Questions on a minibinder for prephenate dehydratase

Arg229 stands out on this site: a long, positively charged side chain on an exposed strand of the target, with Ser228 on one side and Pro230 on the other. The target is prephenate dehydratase from Negativicutes, or possibly one domain of it, an enzyme of phenylalanine biosynthesis. The target's sequence is: MSVLGFLGPCGTHSEEAAIYTNALFGNKWVLKAYRNIYDVLVAVHKGQIDCCLVPVENSIEGSVRITLDTLAHDVDLKVNMELVWKVHNQLMAKGKVKKITKLISHPQALAQCRGYINKNYPEAELIEVSSTAHAAELVASGMENAAAIASRRSAEIYKLTLLDKDIQDNCDNVTRFIFLSKREEYIGRQDPEKVMLICQMDGSKAGSLCAVLAEFAKYNINMTHIESRPNRRGLGNYMFFFEVEASPASKEHLECAIAAVKNKCFWLKDMGWFTVVKADK

Around that strand lie three other kinds of surface. One is acidic, with Glu57 and Glu61. One is a helix offering Leu209, Cys210, Leu213, Ala214 and Ala217. The third is the loop of Asn220, Ile221 and Asn222. The binder is a 94-residue minibinder whose starting sequence is: HDDWDDDDNELLRIARRLLRDNRDFQDALRQVRNNPGDVRRRVPVTLDKGGHTMRAAISFDRDDGEISVRIRFAGIDARSAMQFIAAVVEIARQ

Structure prediction before any mutation:
């Protein structure tokens, strides 16, 4: 039995992203929710489950530190895909509803739409349920004077009418998820677009970082993201997370750059060469 | 620095001046250094080099006493990225 782990609880964007990912690969995995990111990453590392999808960055909240720290220190996994997940909350009902007195969704989705709800439905009863999909199901079953907040896909599945679109207060809320397994075995023949590298170097010396950056420059490797994190004990030793562009045309240069960078670090993890998928939901 | 030529050093000086003159960057840096609680600041920066415009976003996070610096770039060449990163690191260490 093949299992895809994700960060719970059910009904969150992490579950929705995991469902979307499973569909991309023909729904071949049983989905399993985990209480925290560390446990799901360790479960993949130990071979208890086959793969996982975890958040690595959110455009509002920043980097998901536990993901980065666990990947650096506690597990040996490969990134097979990045999934770019933009939040889209839709208001939906069964047919034409004259008066909406109840708004049903997961607590997270209700919180994301707080301004909209306060402006447009200030007197509506807010009913919290275990998932946005369940909210849509309840409204579809005939709950009177009710609307659900859920995805466009949920409206299609349950044959609900969209009353309003993209009602979340922050339209720029984007989560980057990474799809991880023990080996690079779930990505087909698609060409890579990005490489993630993790390394440790002496962060107290500007020369250490500059020497690494010079190798990327020497091989004309474009960097899209760099993040430094202290190694839990201040400025002495730093963890660096690099994301660099990859393509078939740059493969040889990038391999040379990575080898040269590895020689200038205490250690380097090549997290894998992967594609980026933007969810079209 | 020993692997850099005179052109690289000049571009580093330009980046240093840009960052020191950028009020949002300086305010963000002061907040991260001086405030004891959690801080999250994102500073967009534009650097012109040889007729090309570089866009970057510098994020400072302090959480649980730890400071992280994140830089996101939009389509820049590797040397410009190197020089800009070096300038950010140098100023942040002060």

In the starting model, the binder lays its third strand, residues 66 to 73, along target residues 224 to 230, and its third helix against the target's helix. Binder Glu66 pairs with Arg229, and binder Arg70 and Arg72 both pair with Glu57. Structures and outcomes alike are a prediction model's view of the interface, not laboratory results, so whether any of these designs really binds is unknown.

Each candidate below changes the parent, meaning the best design so far. A candidate that outranks the parent takes its place; otherwise the parent stays. Try to guess each outcome before reading on.

Problem: Val69 to His. Val69 sits in the binder's third strand, where its backbone hydrogen-bonds with target Ser228. What does an imidazole ring do here?

Solution: The candidate is predicted to bind more weakly, and the parent stays. The model no longer places the complex with confidence, so no new contacts can be read. Histidine is more polar than valine, which may suit this position poorly.

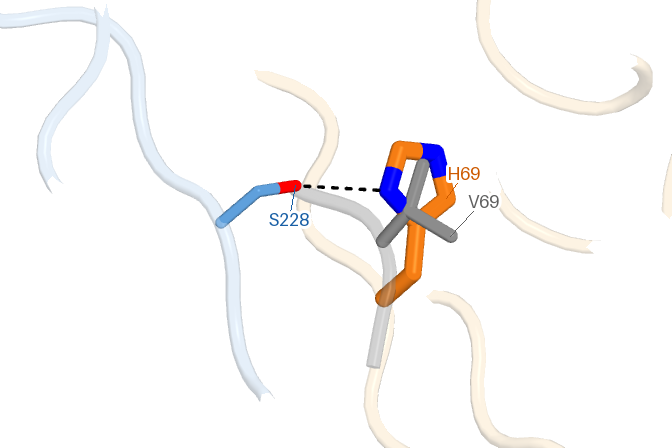
Close-up of Val69 to His beside target Ser228, with the old side chain in gray, the new one in orange and the target in blue. Throughout, dashed lines are the polar contacts of just the one model drawn; a bond that most other predictions lack is treated as absent in the text.

Problem: Asp63 to Glu together with Arg72 to Leu. Asp63, on the second strand, forms a salt bridge with target Arg65. Arg72, on the third, pairs with target Glu57 and lies against His225, though it also sits near the like charge of Arg176. Can the pair of replacements be afforded?

Solution: The pair is predicted to be damaging, and the parent is kept. Again the pose is too uncertain to show contacts. Glutamate keeps the negative charge at 63, whereas leucine cannot pair with Glu57, so the lost charge is a plausible cause. The two replacements were not separated, however.

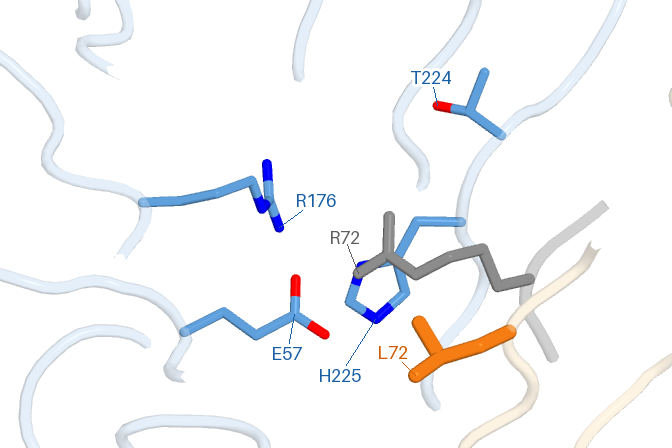
Close-up of Arg72 to Leu, with target residues Glu57, Arg176, Thr224 and His225.

Problem: Phe73 to Asn. Phe73, at the far end of the third strand, rests on target Met223 and Thr224 and shares backbone hydrogen bonds with Thr224. What happens when the aromatic ring becomes a small amide?

Solution: The replacement is predicted to be tolerated: the candidate ranks about level with the parent, which remains in place. Asn73 still touches both residues and keeps the backbone pairing, while its side chain adds a hydrogen bond to the backbone of Met223. That polar contact may offset the lost aromatic surface.

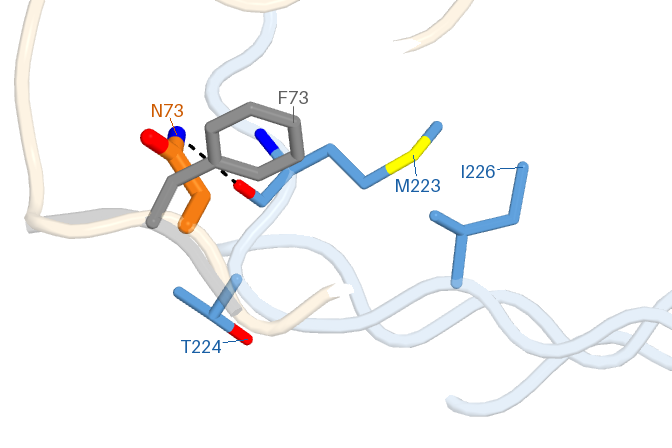
Close-up of Phe73 to Asn, with target residues Met223, Thr224 and Ile226.

Problem: Ile71 to Thr together with Arg72 to Thr. Ile71 pairs with target Ile226 through the backbone and covers it with its side chain; Arg72 makes the salt bridge to Glu57 described above. Can two threonines stand in?

Solution: This candidate is inferior by the score, so the parent holds. No reliable pose emerges. Threonine is less greasy than isoleucine and lacks arginine's charge, so either loss could matter, and the test cannot say which does.

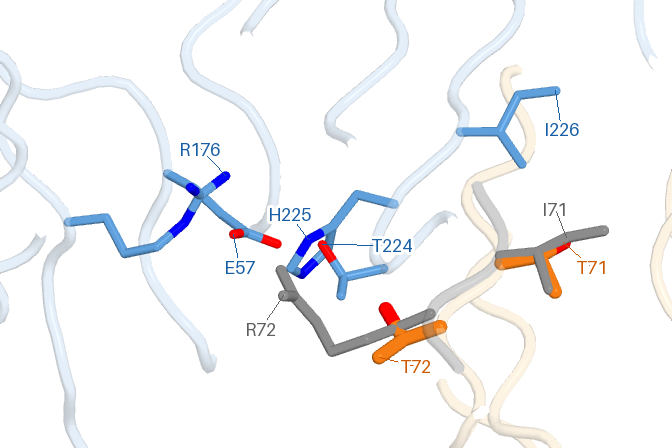
Close-up of Ile71 to Thr and Arg72 to Thr, with target residues Glu57, Arg176, Thr224, His225 and Ile226.

Problem: Ala78 to Glu. Ala78, on the binder's third helix, nestles against target Ala217, Asn220 and Ile221. Is there room for a longer, charged side chain?

Solution: The replacement is predicted to be damaging, and the parent is unchanged. The complex is not placed confidently. Glutamate is larger than alanine and brings a charge close to nonpolar Ala217 and Ile221, which probably counts against it.

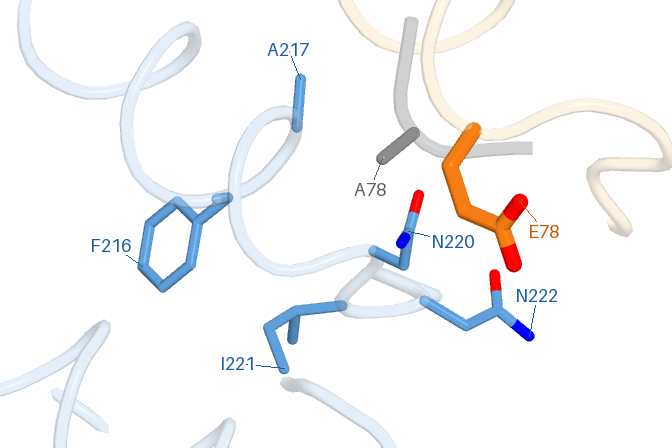
Close-up of Ala78 to Glu, with target residues Phe216, Ala217, Asn220, Ile221 and Asn222.

Problem: Val89 to Met. Val89 lies further along the same helix and only grazes target Leu209. Does a longer nonpolar side chain change anything?

Solution: The candidate is predicted to bind more tightly and becomes the new parent, carrying Met89 forward. Met89 now rests against both Leu209 and Ser228. The likely reason is reach: methionine extends further than valine while staying nonpolar.

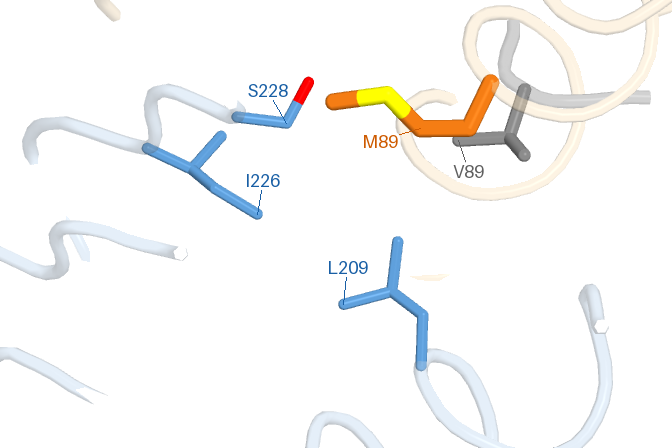
Close-up of Val89 to Met, with target residues Leu209, Ile226 and Ser228.

Problem: Arg40 to Phe. Arg40, on the binder's first strand, lies on target Glu61 and hydrogen-bonds to its backbone, but it is also near the like charge of Arg65. What does a neutral aromatic ring do in its place?

Solution: The replacement is predicted to be advantageous, and Phe40 joins Met89 in the new parent. The ring covers Ile60, Glu61 and Gly62. Near the binder's start, His1 meets Cys210, and Trp4 hydrogen-bonds to that residue's backbone. Broader contact without the repulsion from Arg65 may explain the gain.

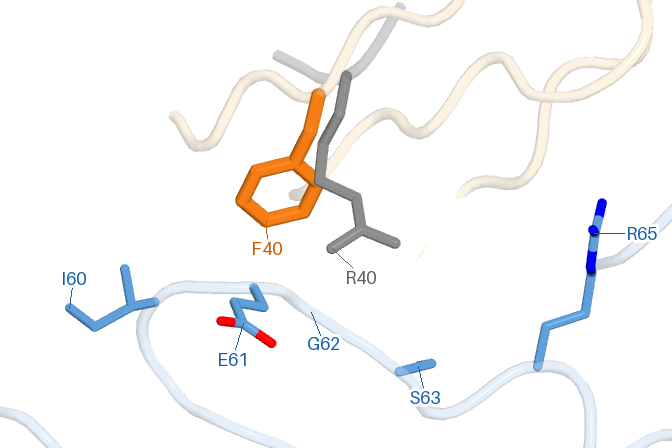
Close-up of Arg40 to Phe, with target residues Ile60, Glu61, Gly62, Ser63 and Arg65.

Problem: Arg70 to Ser together with Ala86 to Arg. Arg70 is busy: it pairs with target Glu57, hydrogen-bonds to Ser63 and touches Gly62, His225 and Glu227. Ala86, on the third helix, just reaches Cys210 and Leu213. What comes of trimming one position and extending the other?

Solution: The candidate is superior by a large margin, and both replacements enter the parent. Ser70 keeps only Glu227, while Arg86 lies on Cys210. Trp4 gives up its hydrogen bond at Cys210 but settles on Leu213 and Ala217, and His1 lets go of Cys210. The added nonpolar contact from Trp4 may help, but the credit cannot be divided between the two replacements.

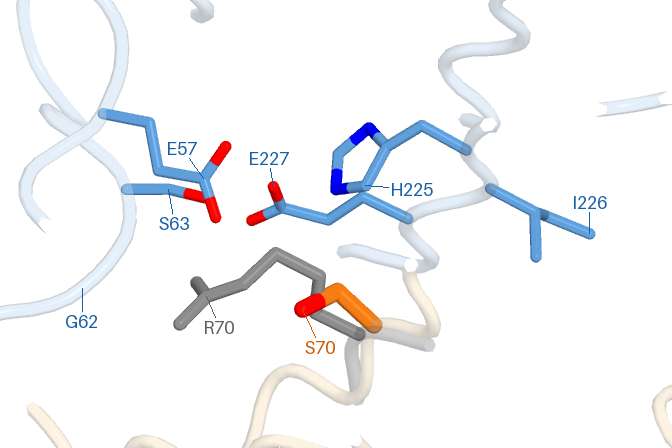
Close-up of Arg70 to Ser, with target residues Glu57, Gly62, Ser63, His225, Ile226 and Glu227.

Problem: Phe40 to Gln together with Asp61 to Ser. Phe40 covers target Ile60, Glu61 and Gly62. Asp61, on the second strand, makes slight contact with Arg229. Would two neutral polar residues serve as well?

Solution: They are predicted to bind more weakly, so the parent keeps Phe40 and Asp61. Gln40 hydrogen-bonds to the backbone of Glu61, and Ser61 has no lasting contact. Elsewhere Asp63 pairs with Arg229 and Ser70 hydrogen-bonds to His225, yet these gains do not rescue the candidate. Loss of the aromatic surface is a reasonable suspect, though not an isolated one.

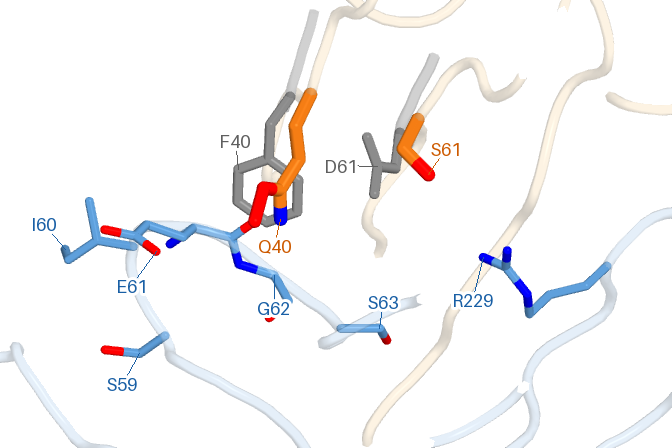
Close-up of Phe40 to Gln and Asp61 to Ser, with target residues Ser59, Ile60, Glu61, Gly62, Ser63 and Arg229.

Problem: Val69 to Ala. Val69 returns, still paired with target Ser228 through the backbone. Is that pairing enough by itself?

Solution: Apparently not: the candidate is inferior by the score, and the parent retains valine. Ala69 preserves the backbone hydrogen bonds, but Trp4 loses Cys210 and Met89 loses Ser228, while Arg79 gains Ala217. Alanine offers less nonpolar surface than valine, which may be the cost.

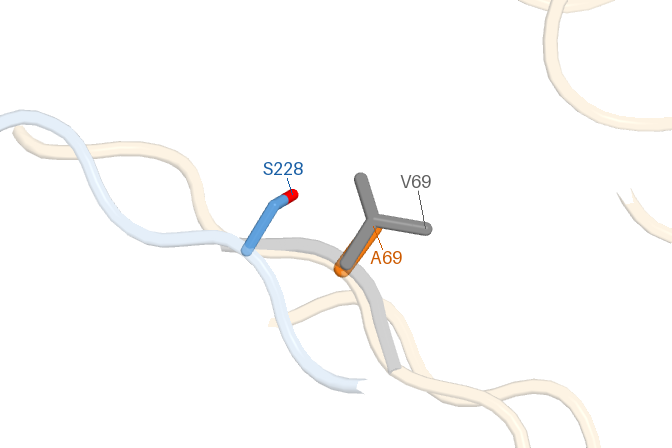
Close-up of Val69 to Ala beside target Ser228.

Problem: Asp61 to Gln together with Gly75 to Ser. Asp61 still makes only slight contact with target Arg229, and Gly75, at the end of the third strand, has no steady contact. Can either position do more?

Solution: The pair is predicted to be advantageous, and both replacements are carried forward. Gln61 rests on Gly62, and its side chain hydrogen-bonds to the backbone of Ser63. Ser75 still touches nothing steadily. Asp64 now pairs with Arg65 and Glu66 with Arg229, although Ala78 and Met82 lose some contacts. Glutamine's longer, polar side chain probably helps, but serine's share is unknown.

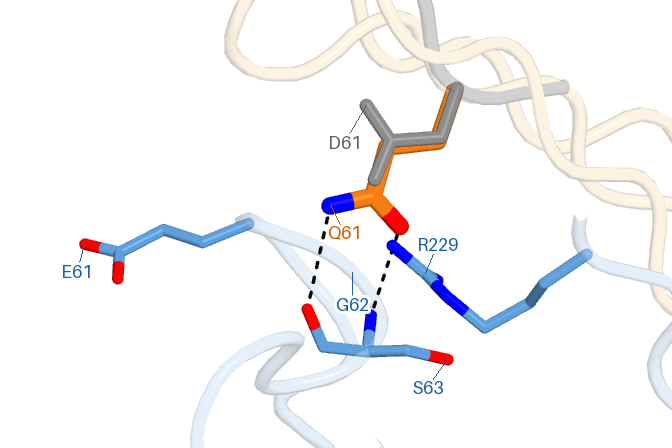
Close-up of Asp61 to Gln, with target residues Glu61, Gly62, Ser63 and Arg229.

Problem: Ile85 to Leu. Ile85, on the third helix, fits between target Leu213 and Ile226. Leucine is equally large and equally greasy, so does the swap matter?

Solution: It matters a great deal: the candidate is predicted to bind far more weakly, and the parent stands. Leu85 touches Leu209 and Ile226 but not Leu213. Trp4 loses Leu213 and Ala217, and Ile71 loses Ile226, despite new contacts from Asp63, Phe73 and Ser75. With size and polarity matched, the different branching of the side chain is the likeliest culprit.

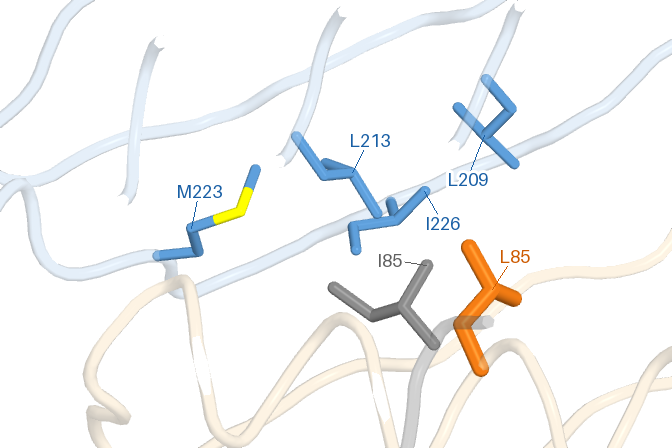
Close-up of Ile85 to Leu, with target residues Leu209, Leu213, Met223 and Ile226.

Problem: Arg42 to Lys together with Ser70 to His. Arg42, on the first strand, scarcely meets target Ser59, and Ser70 sits on Glu227. Would new side chains grip better?

Solution: The candidate ranks below the parent, which is retained. Yet Lys42 hydrogen-bonds to the backbone of Ser59, His70 touches both Ser63 and Glu227, and Glu66 pairs with Arg65 while leaving Pro230. The contacts do not clearly explain the decline.

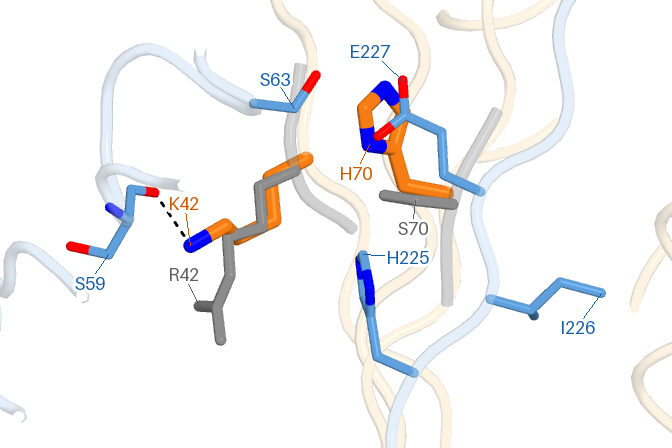
Close-up of Arg42 to Lys and Ser70 to His, with target residues Ser59, Ser63, His225, Ile226 and Glu227.

Problem: Arg86 to Glu. Arg86 lies over target Cys210 and Leu213. Does it matter if the charge is reversed and the side chain shortened?

Solution: The replacement is predicted to be damaging, so Arg86 stays in the parent. Glu86 scarcely reaches Cys210, and Trp4 loses Cys210, Leu213 and Ala214. Small gains by Phe73, Ser75 and Ala78 do not compensate. Glutamate's shorter reach is a plausible reason.

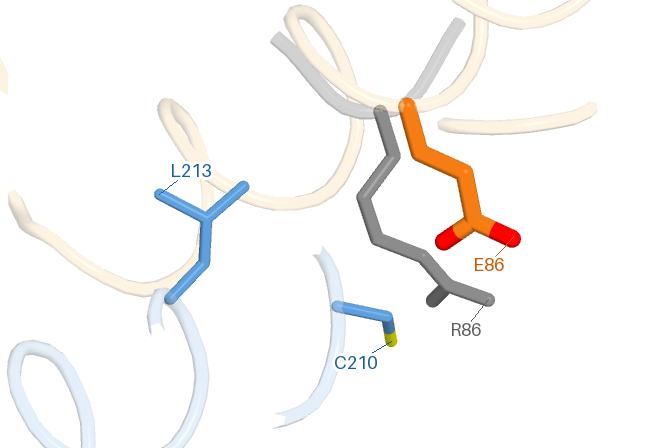
Close-up of Arg86 to Glu, with target residues Cys210 and Leu213.

Problem: Met82 to Trp together with Arg86 to Trp. Met82 covers target Leu213, Phe216 and Ala217, next to Arg86 on Cys210 and Leu213. Do two large aromatic rings improve this greasy patch?

Solution: The candidate is inferior by the score, and the parent is kept. Trp82 loses Phe216, while Trp86 spreads over Ala206, Leu209 and Cys210. Trp4, however, loses Leu213, Ala214 and Ala217. The added bulk may crowd it out, though the two replacements were not tested apart.

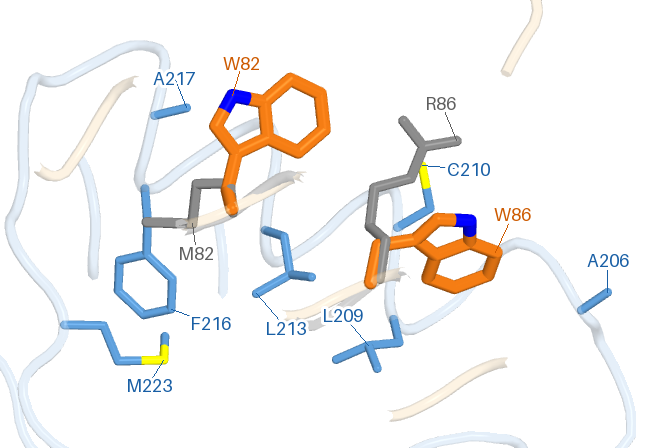
Close-up of Met82 to Trp and Arg86 to Trp, with target residues Ala206, Leu209, Cys210, Leu213, Phe216, Ala217 and Met223.

The best design overall is therefore the parent holding Phe40, Gln61, Ser70, Ser75, Arg86 and Met89. It ranks far above the starting design, and its interface is predicted with confidence. Its sequence is: HDDWDDDDNELLRIARRLLRDNRDFQDALRQVRNNPGDVFRRVPVTLDKGGHTMRAAISFQRDDGEISVSIRFASIDARSAMQFIRAVMEIARQ

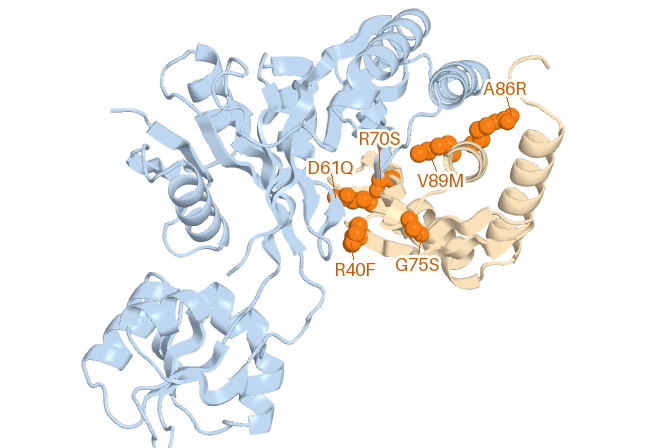
The whole final complex, with the target in pale blue, the binder in pale orange and the side chains that differ from the start as orange spheres.

What does this target want from a binder? Against the helix of Leu209, Cys210 and Leu213, the predictions favor a fitted nonpolar surface: isoleucine at 85, methionine at 89 and Trp4 left free to settle. Arginine at 86 outranks glutamate, and a tryptophan there fared worse when paired with one at 82. Small Ala78 should not become glutamate.

Along the target strand, valine at 69 is favored over both histidine and alanine, so backbone pairing alone is not enough. Ile71 and Arg72 are best left alone, although their replacements were only tried in combinations. Position 73 is more forgiving, accepting phenylalanine or asparagine.

Near Glu61 and Gly62, an aromatic residue at 40 is favored over arginine, and probably over glutamine. A neutral polar side chain long enough to reach the backbone of Ser63 seems to suit position 61. Serine at 70 appears in the best design, but always alongside another change, so its own value remains open. Above all, the predictions advise against judging a replacement by its own contacts alone: several candidates gained contacts and still ranked lower.